# Designing a nanobody against a YlxR domain protein

The target was a YlxR domain-containing protein from bacteria of the Terrabacteria group, and its sequence may represent only one domain.

Target sequence: MKKVPLRMCVVTRNREEKRNLLRIVKTPTGEIQVDTTGKLNGKGAYITKSKEVLEIAKKNKALDRALELEIPESIYEEIEKYI

Starting nanobody (VHH, 126 residues): QVQLVESGGGLVQAGGSLRLSCAASGNISSTYLAGWYRQTPGSQRELVATIYRSESNPAGNTNYVDSVKGRFTISGDNAKNTVYLQMSSLKPEDTAVYYCNLIMLSGGTGEPLDYWGQGTQVTVSS

Backbone model:
């Protein structure tokens, strides 16, 4: 059986199938984008598609640490569209 | 409302061990992220370790920064609403004020509640 790749949520530390996660990318130019295609170049971090997990991420700055820069509020607003 | 009380800090020689405790009082949800942070004068508070718990995973998933992996263990006791940090093989660079943090969702509102303790000093002498 061919195994679907797993990724780790930066908040829960659970390994999940990529379809259950949203990828947030720091591009080579230093911009942060929500990556629904999996094809954007850059450093990626994964977060479970969950309102609870997103709210925890805002408080503990898990994405900021994973991507090594401050995450703009507009990115959190964009993430909410896919949850 | 929740109050967090840290204990277990103190002075210890390099190579020694300490166990920090963080006791929570009040109403604690079954889903939360707890953590230990540390801070030295003139620096930002930095993450040390976290434990994420839920009803489906009460033992919790842990995470550590690289500088403490293999030396520190975060754990919890659900019956006592207490989170621990077991510190072993302590080094002078571990000297800091250690803070307990709890982030949880209260009452089903979806808004997280973020609590901090007042800190406990850990001093490691060479």
């Amino acid at each position: 059986m061919k195994k679907v790749p797993l990724r780790m949520c930066v908040v829960t530390r659970n390994r999940e199938e990529k379809r259950n996660l949203l990828r947030i990318v720091k591009t080579p130019t230093g911009e942060i984008q929500v990556d629904t295609t999996g094809k954007l170049n850059g450093k990626g971090a994964y977060i479970t598609k969950s309102k609870e997990v997103l709210e925890i991420a805002k408080k503990n700055k898990a994405l900021d640490r994973a991507l090594e820069l401050e995450i703009p509020e507009s990115i959190y607003e964009e993430i909410e569209k896919y949850i | 409302q929740v109050q967090l009380v840290e204990s277990g800090g103190g002075l210890v020689q390099a190579g020694g061990s300490l166990r920090l405790s963080c006791a929570a009082s009040g109403n604690i949800s079954s889903t939360y992220l707890a953590g230990w942070y540390r801070q030295t004068p003139g620096s930002q508070r930095e993450l040390v370790a976290t434990i994420y718990r839920s009803e489906s995973n009460p033992a919790g998933n842990t995470n550590y920064v690289d500088s403490v992996k293999g030396r520190f263990t975060i754990s919890g006791d659900n019956a006592k609403n207490t989170v621990y940090l077991q510190m072993s093989s302590l080094k002078p660079e571990d000297t800091a004020v250690y803070y307990c943090n709890l982030i949880m969702l209260s009452g089903g509102t979806g808004e997280p509640l973020d609590y901090w303790g007042q800190g406990t000093q850990v001093t490691v002498s060479s």

Both chains are numbered sequentially, without an antibody numbering scheme. Every structure and binding outcome described here was computed rather than measured.

The target site combined a helical region (E52, V53, E55, I56, K59, N60 and R65) with loop residues V11 and T12 and strand residues R13 and N14. The nanobody's CDR1 and CDR3 lay against the helical region, while CDR2 and framework residues N61 and N63 met the loop and strand.

Each step mutated the current lead, meaning the best nanobody so far, and was compared with it. Mutations were carried forward only when the variant became the lead.

## 1. P112D

P112D made predicted binding much weaker. The CDR3 proline had rested against target E55, and the variant had no reliable docking pose. A carboxylate placed beside that glutamate was probably repelled.

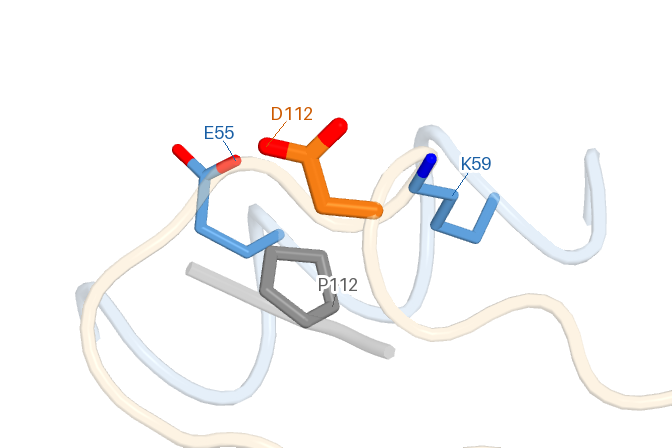
P112D overlaid on the earlier pose near target E55 and K59, with the old side chain gray, the new one orange and target residues blue. Only one of the repeated predictions is pictured each time, with dashes for its possible hydrogen bonds; the description keeps to bonds found in a majority of the models.

## 2. L33I/I103Y

With L33I/I103Y, predicted affinity fell sharply. L33 in CDR1 had contacted target I56 and N60, and I103 in CDR3 had contacted target I56 and K59. No dependable complex emerged. Altered branching or the bulky ring could have spoiled the hydrophobic fit around I56.

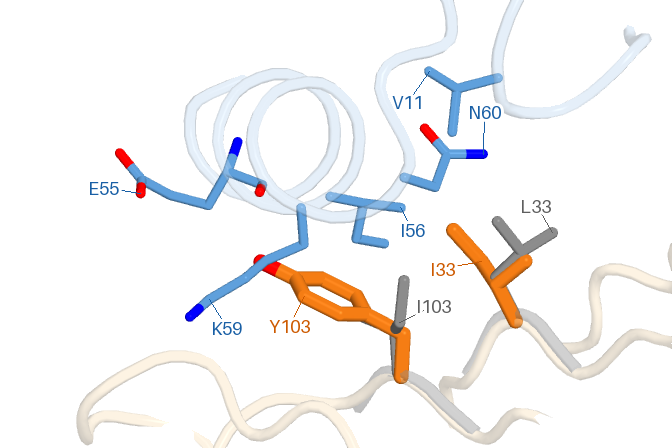
L33I/I103Y overlaid on the earlier pose, with target V11, E55, I56, K59 and N60.

## 3. L33K/L105M/D114G

L33K/L105M/D114G came out far behind in the prediction, with no credible pose. It put a charge beside hydrophobic target I56, replaced the CDR3 leucine touching target E52, and removed the CDR3 aspartate next to target K59. Any of these could have contributed.

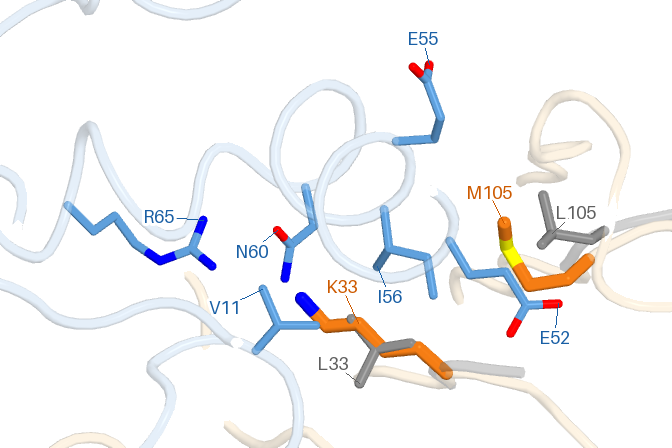
L33K and L105M overlaid on the earlier pose, with target V11, E52, E55, I56, N60 and R65.

## 4. L105I

L105I raised predicted affinity and became the current lead. The leucine had contacted target E52, whereas the isoleucine also reached target I56. Branching nearer the backbone apparently suited this hydrophobic spot.

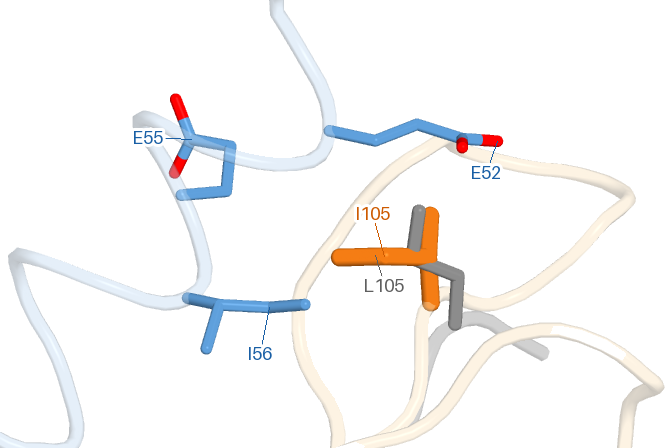
L105I with target E52, E55 and I56.

## 5. N57R/I103L/P112G

The calculation strongly disfavored N57R/I103L/P112G and could not place it with confidence. N57 in CDR2 had only grazed target N14. In the lead, however, I103 touched target I56, K59 and N60, and P112 touched target E55 and K59. Reshaping one contact and stripping away the other may have loosened CDR3.

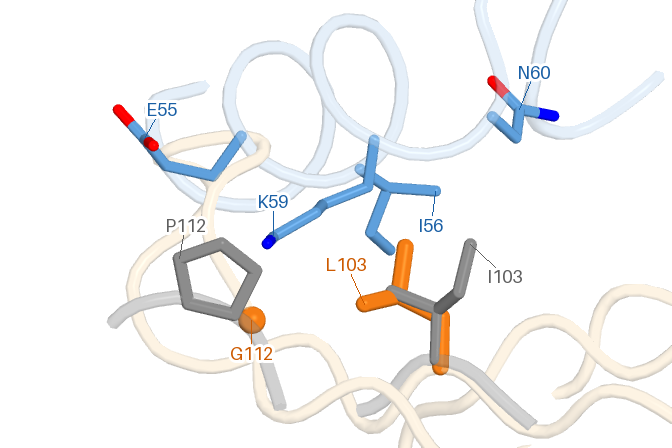
I103L and P112G overlaid on the earlier pose, with target E55, I56, K59 and N60.

## 6. D114S

Predicted binding was far weaker with D114S. The aspartate had lain against target K59, and the serine variant lacked a convincing pose. This single change suggested that a negative charge near the lysine mattered, even without a modelled salt bridge.

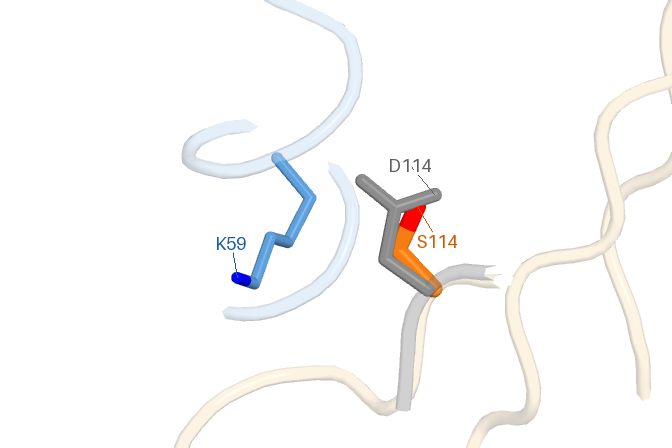
D114S overlaid on the earlier pose beside target K59.

## 7. N57I/D114F

N57I/D114F caused a large drop in predicted affinity, and its docking was uncertain. Polar side chains near target N14 and K59 both became hydrophobic. Losing the aspartate again was a plausible cause, though the two effects were not separated.

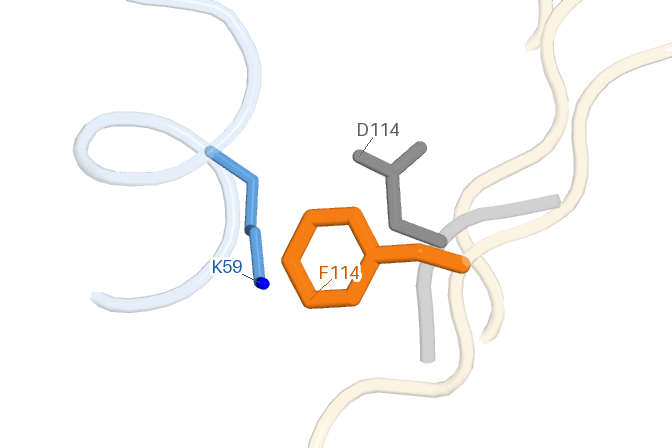
D114F overlaid on the earlier pose beside target K59.

## 8. T31S

The modelled interface deteriorated greatly with T31S. Both threonine and serine at this CDR1 position only brushed target E52, but binder I105 lost its contact with target I56. Serine may have left the loops less well organized, although the contacts hardly explained so large an effect.

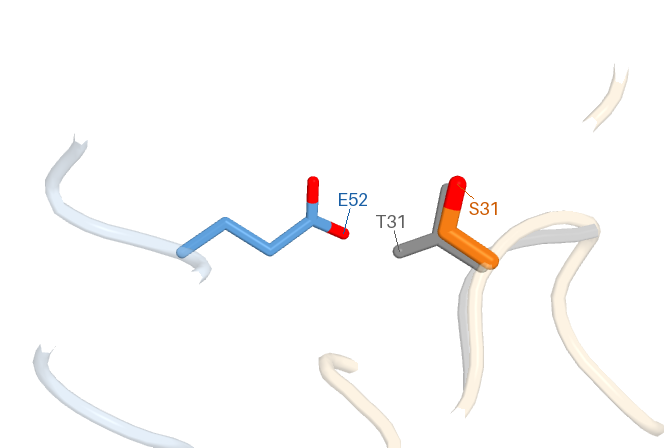
T31S beside target E52.

## 9. I103F

I103F came out behind in the prediction. The ring kept target I56 and K59 but exchanged N60 for E55. Binder L33 gained contact with target K59, binder N101 hydrogen-bonded to that lysine, and binder N63 moved its packing from target R13 to R65. Meanwhile, binder L47 lost target R65, and binder N61 lost its hydrogen bond to target N14. The larger side chain seemed to shift the interface at the framework's expense.

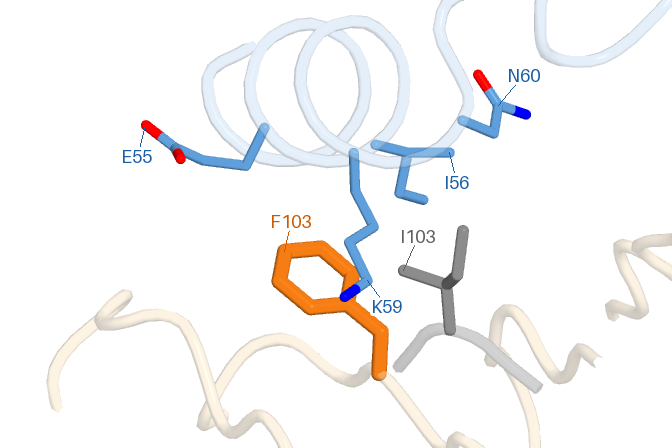
I103F with target E55, I56, K59 and N60.

## 10. Y52R/I103L/P112N

Y52R/I103L/P112N was heavily disfavored by the calculation, which gave no trustworthy pose. The CDR2 tyrosine had lain against target T12, and the other two residues had contacted the helix around target K59. With both parts of the site disturbed, no single mutation could be blamed.

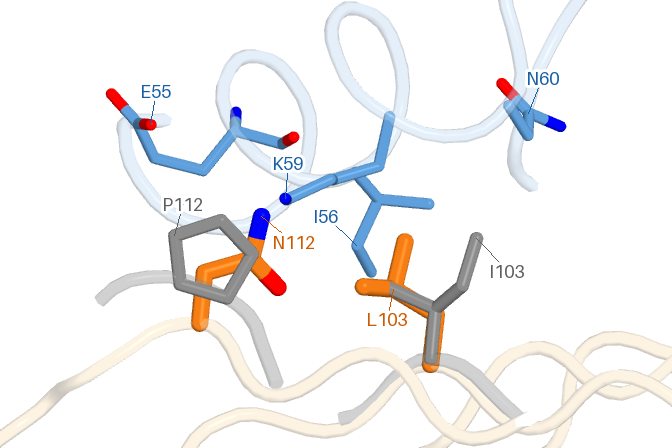
I103L and P112N overlaid on the earlier pose, with target E55, I56, K59 and N60.

## 11. L33S/I105N/D114Q

Predicted affinity fell steeply for L33S/I105N/D114Q, and no reliable complex formed in the model. Two hydrophobic neighbors of target I56 became polar, and the charge beside target K59 disappeared. Both packing and electrostatic attraction probably suffered.

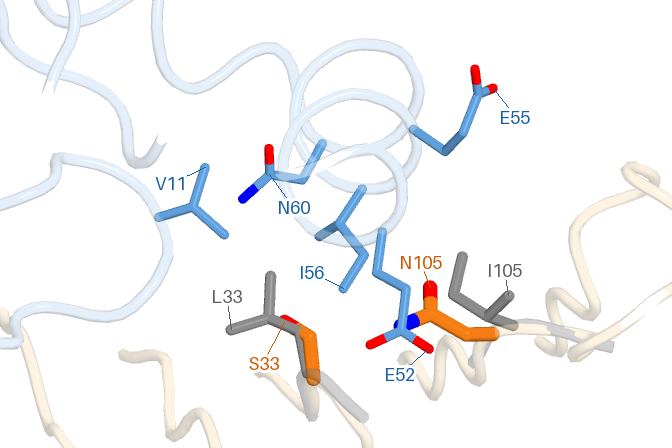
L33S and I105N overlaid on the earlier pose, with target V11, E52, E55, I56 and N60.

## 12. Y52R

Y52R alone made predicted binding much weaker and left the pose unresolved. A flexible cation was likely a poor substitute for the flat ring against target T12, particularly with target R13 nearby.

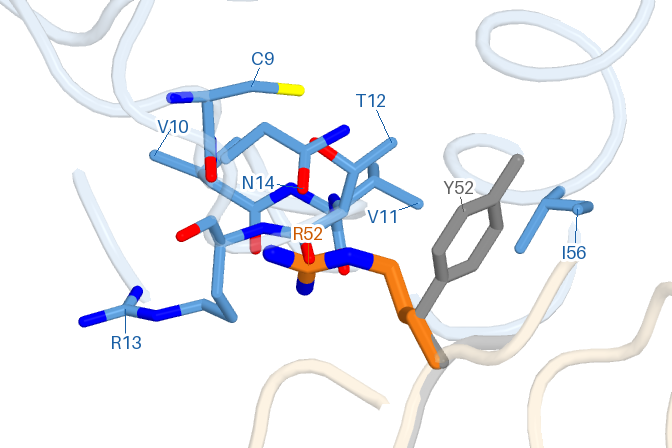
Y52R overlaid on the earlier pose, with target C9, V10, V11, T12, R13, N14 and I56.

## 13. Y52F/I103R

Y52F/I103R finished far behind in the prediction. The nanobody docked differently, with F52 touching target T12, T48 and V53. Binder R103 left the isoleucine's helical contacts and hydrogen-bonded to the backbone of target T12. Arginine may have been unsuited to the hydrophobic spot, but loss of the tyrosine hydroxyl could also have mattered.

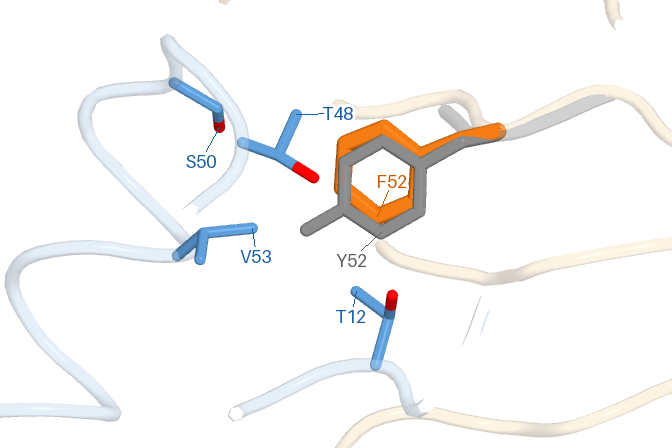
Y52F with the old binder overlaid on the new pose, showing target T12, T48, S50 and V53.

## 14. I103Y

With I103Y alone, predicted affinity dropped a long way and no pose was dependable. Together with I103F, this suggested that the space among target I56, K59 and N60 suited a compact aliphatic group better than a ring.

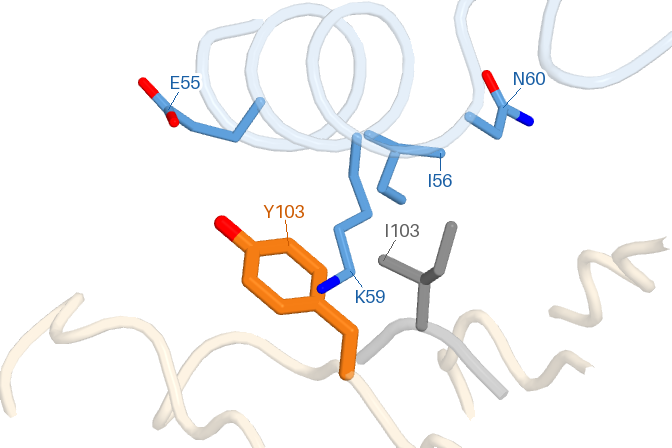
I103Y with target E55, I56, K59 and N60.

## 15. Y52L

The calculation strongly disfavored Y52L, whose placement remained uncertain. Leucine was hydrophobic but lacked the ring and hydroxyl of the tyrosine at target T12. Hydrophobicity alone was apparently insufficient here.

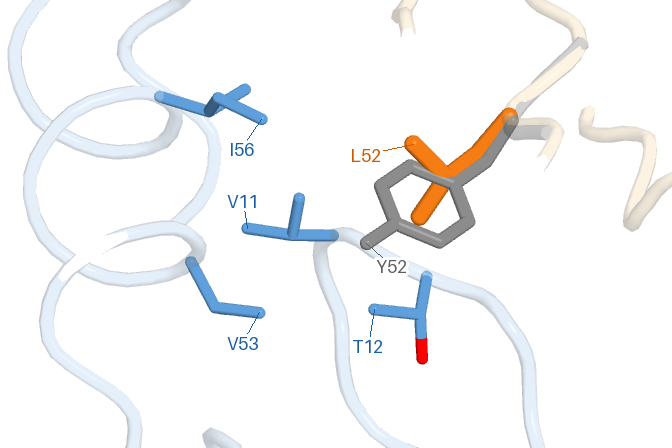
Y52L overlaid on the earlier pose, with target V11, T12, V53 and I56.

## 16. P112A

P112A improved the modelled interface and became the current lead. Alanine retained the contacts with target E55 and K59 and added a hydrogen bond from its backbone to K59. Removing the proline ring may have let the loop settle closer, without the charge introduced by P112D.

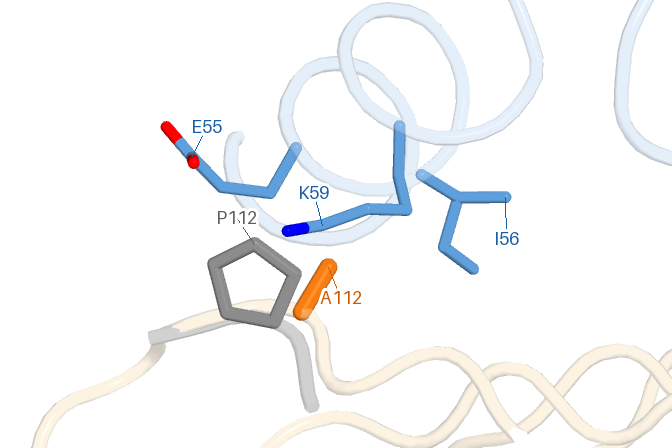
P112A with target E55, I56 and K59.

## 17. I105F

Predicted binding weakened with I105F. Isoleucine had contacted target E52 and I56, while phenylalanine lay against target K51, E52 and E55. Binder D114 also lost contact with target K59. The ring apparently traded a hydrophobic partner for a charged surface.

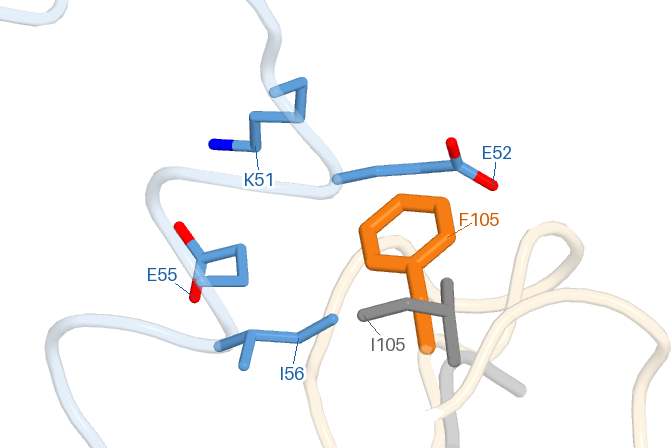
I105F with target K51, E52, E55 and I56.

## 18. T31P/L33M

T31P/L33M came out ahead in the prediction and became the current lead. By this stage T31 hydrogen-bonded to target E52; proline gave up that bond but stayed in contact. Methionine kept target I56 and also reached target V11. A stiffer CDR1 or the longer hydrophobic reach could have helped, but neither was tested alone.

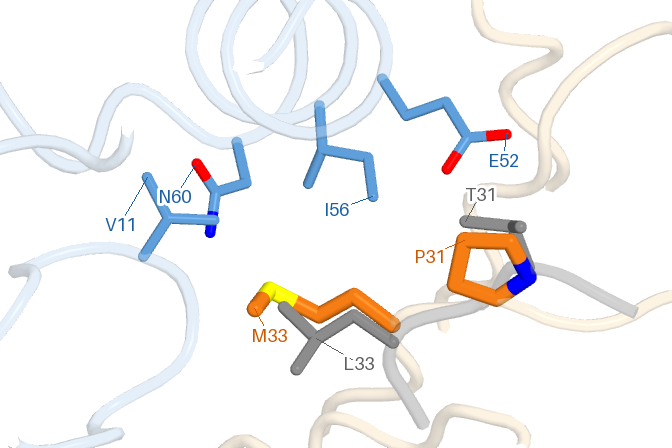
T31P/L33M with target V11, E52, I56 and N60.

## 19. M33L/A34V/G110R

Predicted affinity rose with M33L/A34V/G110R, which became the current lead. In CDR3, G110 had only skimmed target E55, whereas arginine formed a salt bridge with target E52. The restored L33 kept target I56 and exchanged V11 for N60. Position 34 in CDR1 had no steady target contact before or after. Binder Y52 moved from target I56 to V11, and binder N63 gained a hydrogen bond to target R13. The salt bridge was a plausible source of the gain, but no variant isolated it.

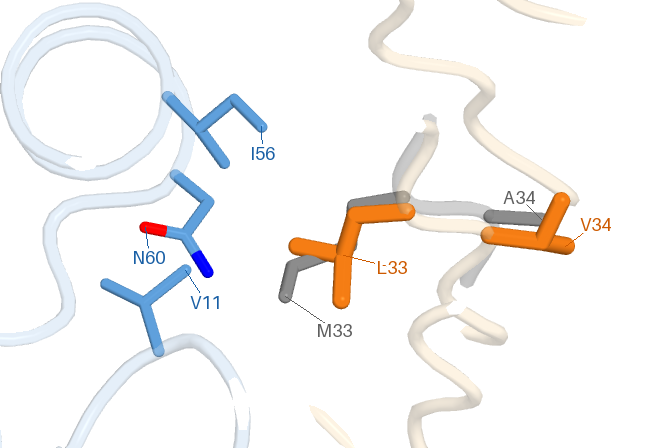
M33L and A34V with target V11, I56 and N60.

## The resulting design

The best design overall carried T31P/A34V/L105I/G110R/P112A. Its modelled interface was confident, and its predicted binding was far stronger than that of the starting nanobody.

Final sequence: QVQLVESGGGLVQAGGSLRLSCAASGNISSPYLVGWYRQTPGSQRELVATIYRSESNPAGNTNYVDSVKGRFTISGDNAKNTVYLQMSSLKPEDTAVYYCNLIMISGGTREALDYWGQGTQVTVSS

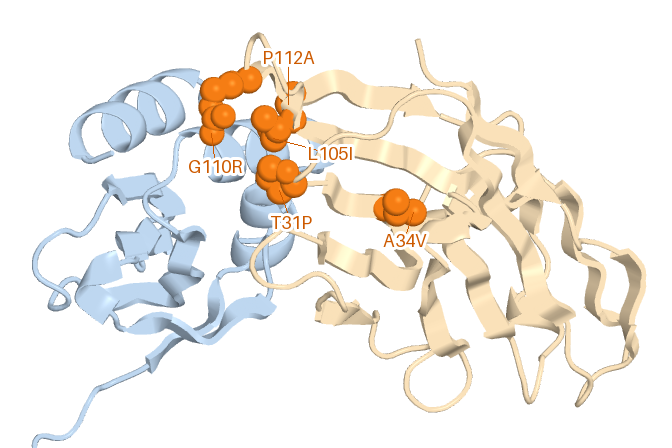
The final complex, with the target pale blue, the binder pale orange and side chains that differ from the start as orange spheres.

## What this target wants from a binder

The predictions favored aliphatic side chains around target I56, supplied by binder L33, I103 and I105. They also favored tyrosine at binder position 52, against target V11 and T12. The lead retained framework N61 and N63, which hydrogen-bonded to the target's T12 to N14 stretch, and L47 against target R65, though none of these three was mutated.

At the charged rim, the predictions favored binder D114 beside target K59 and a small, neutral A112 against target E55 and K59. Binder P31 and R110 both met target E52 in the best design, but each arrived with other mutations.

The calculations argued against aromatic rings at binder positions 103 and 105, aspartate at 112, serine at 31 or 114, and arginine or leucine at 52. Polar or charged replacements around target I56 were also disfavored, although they were tested only in combination.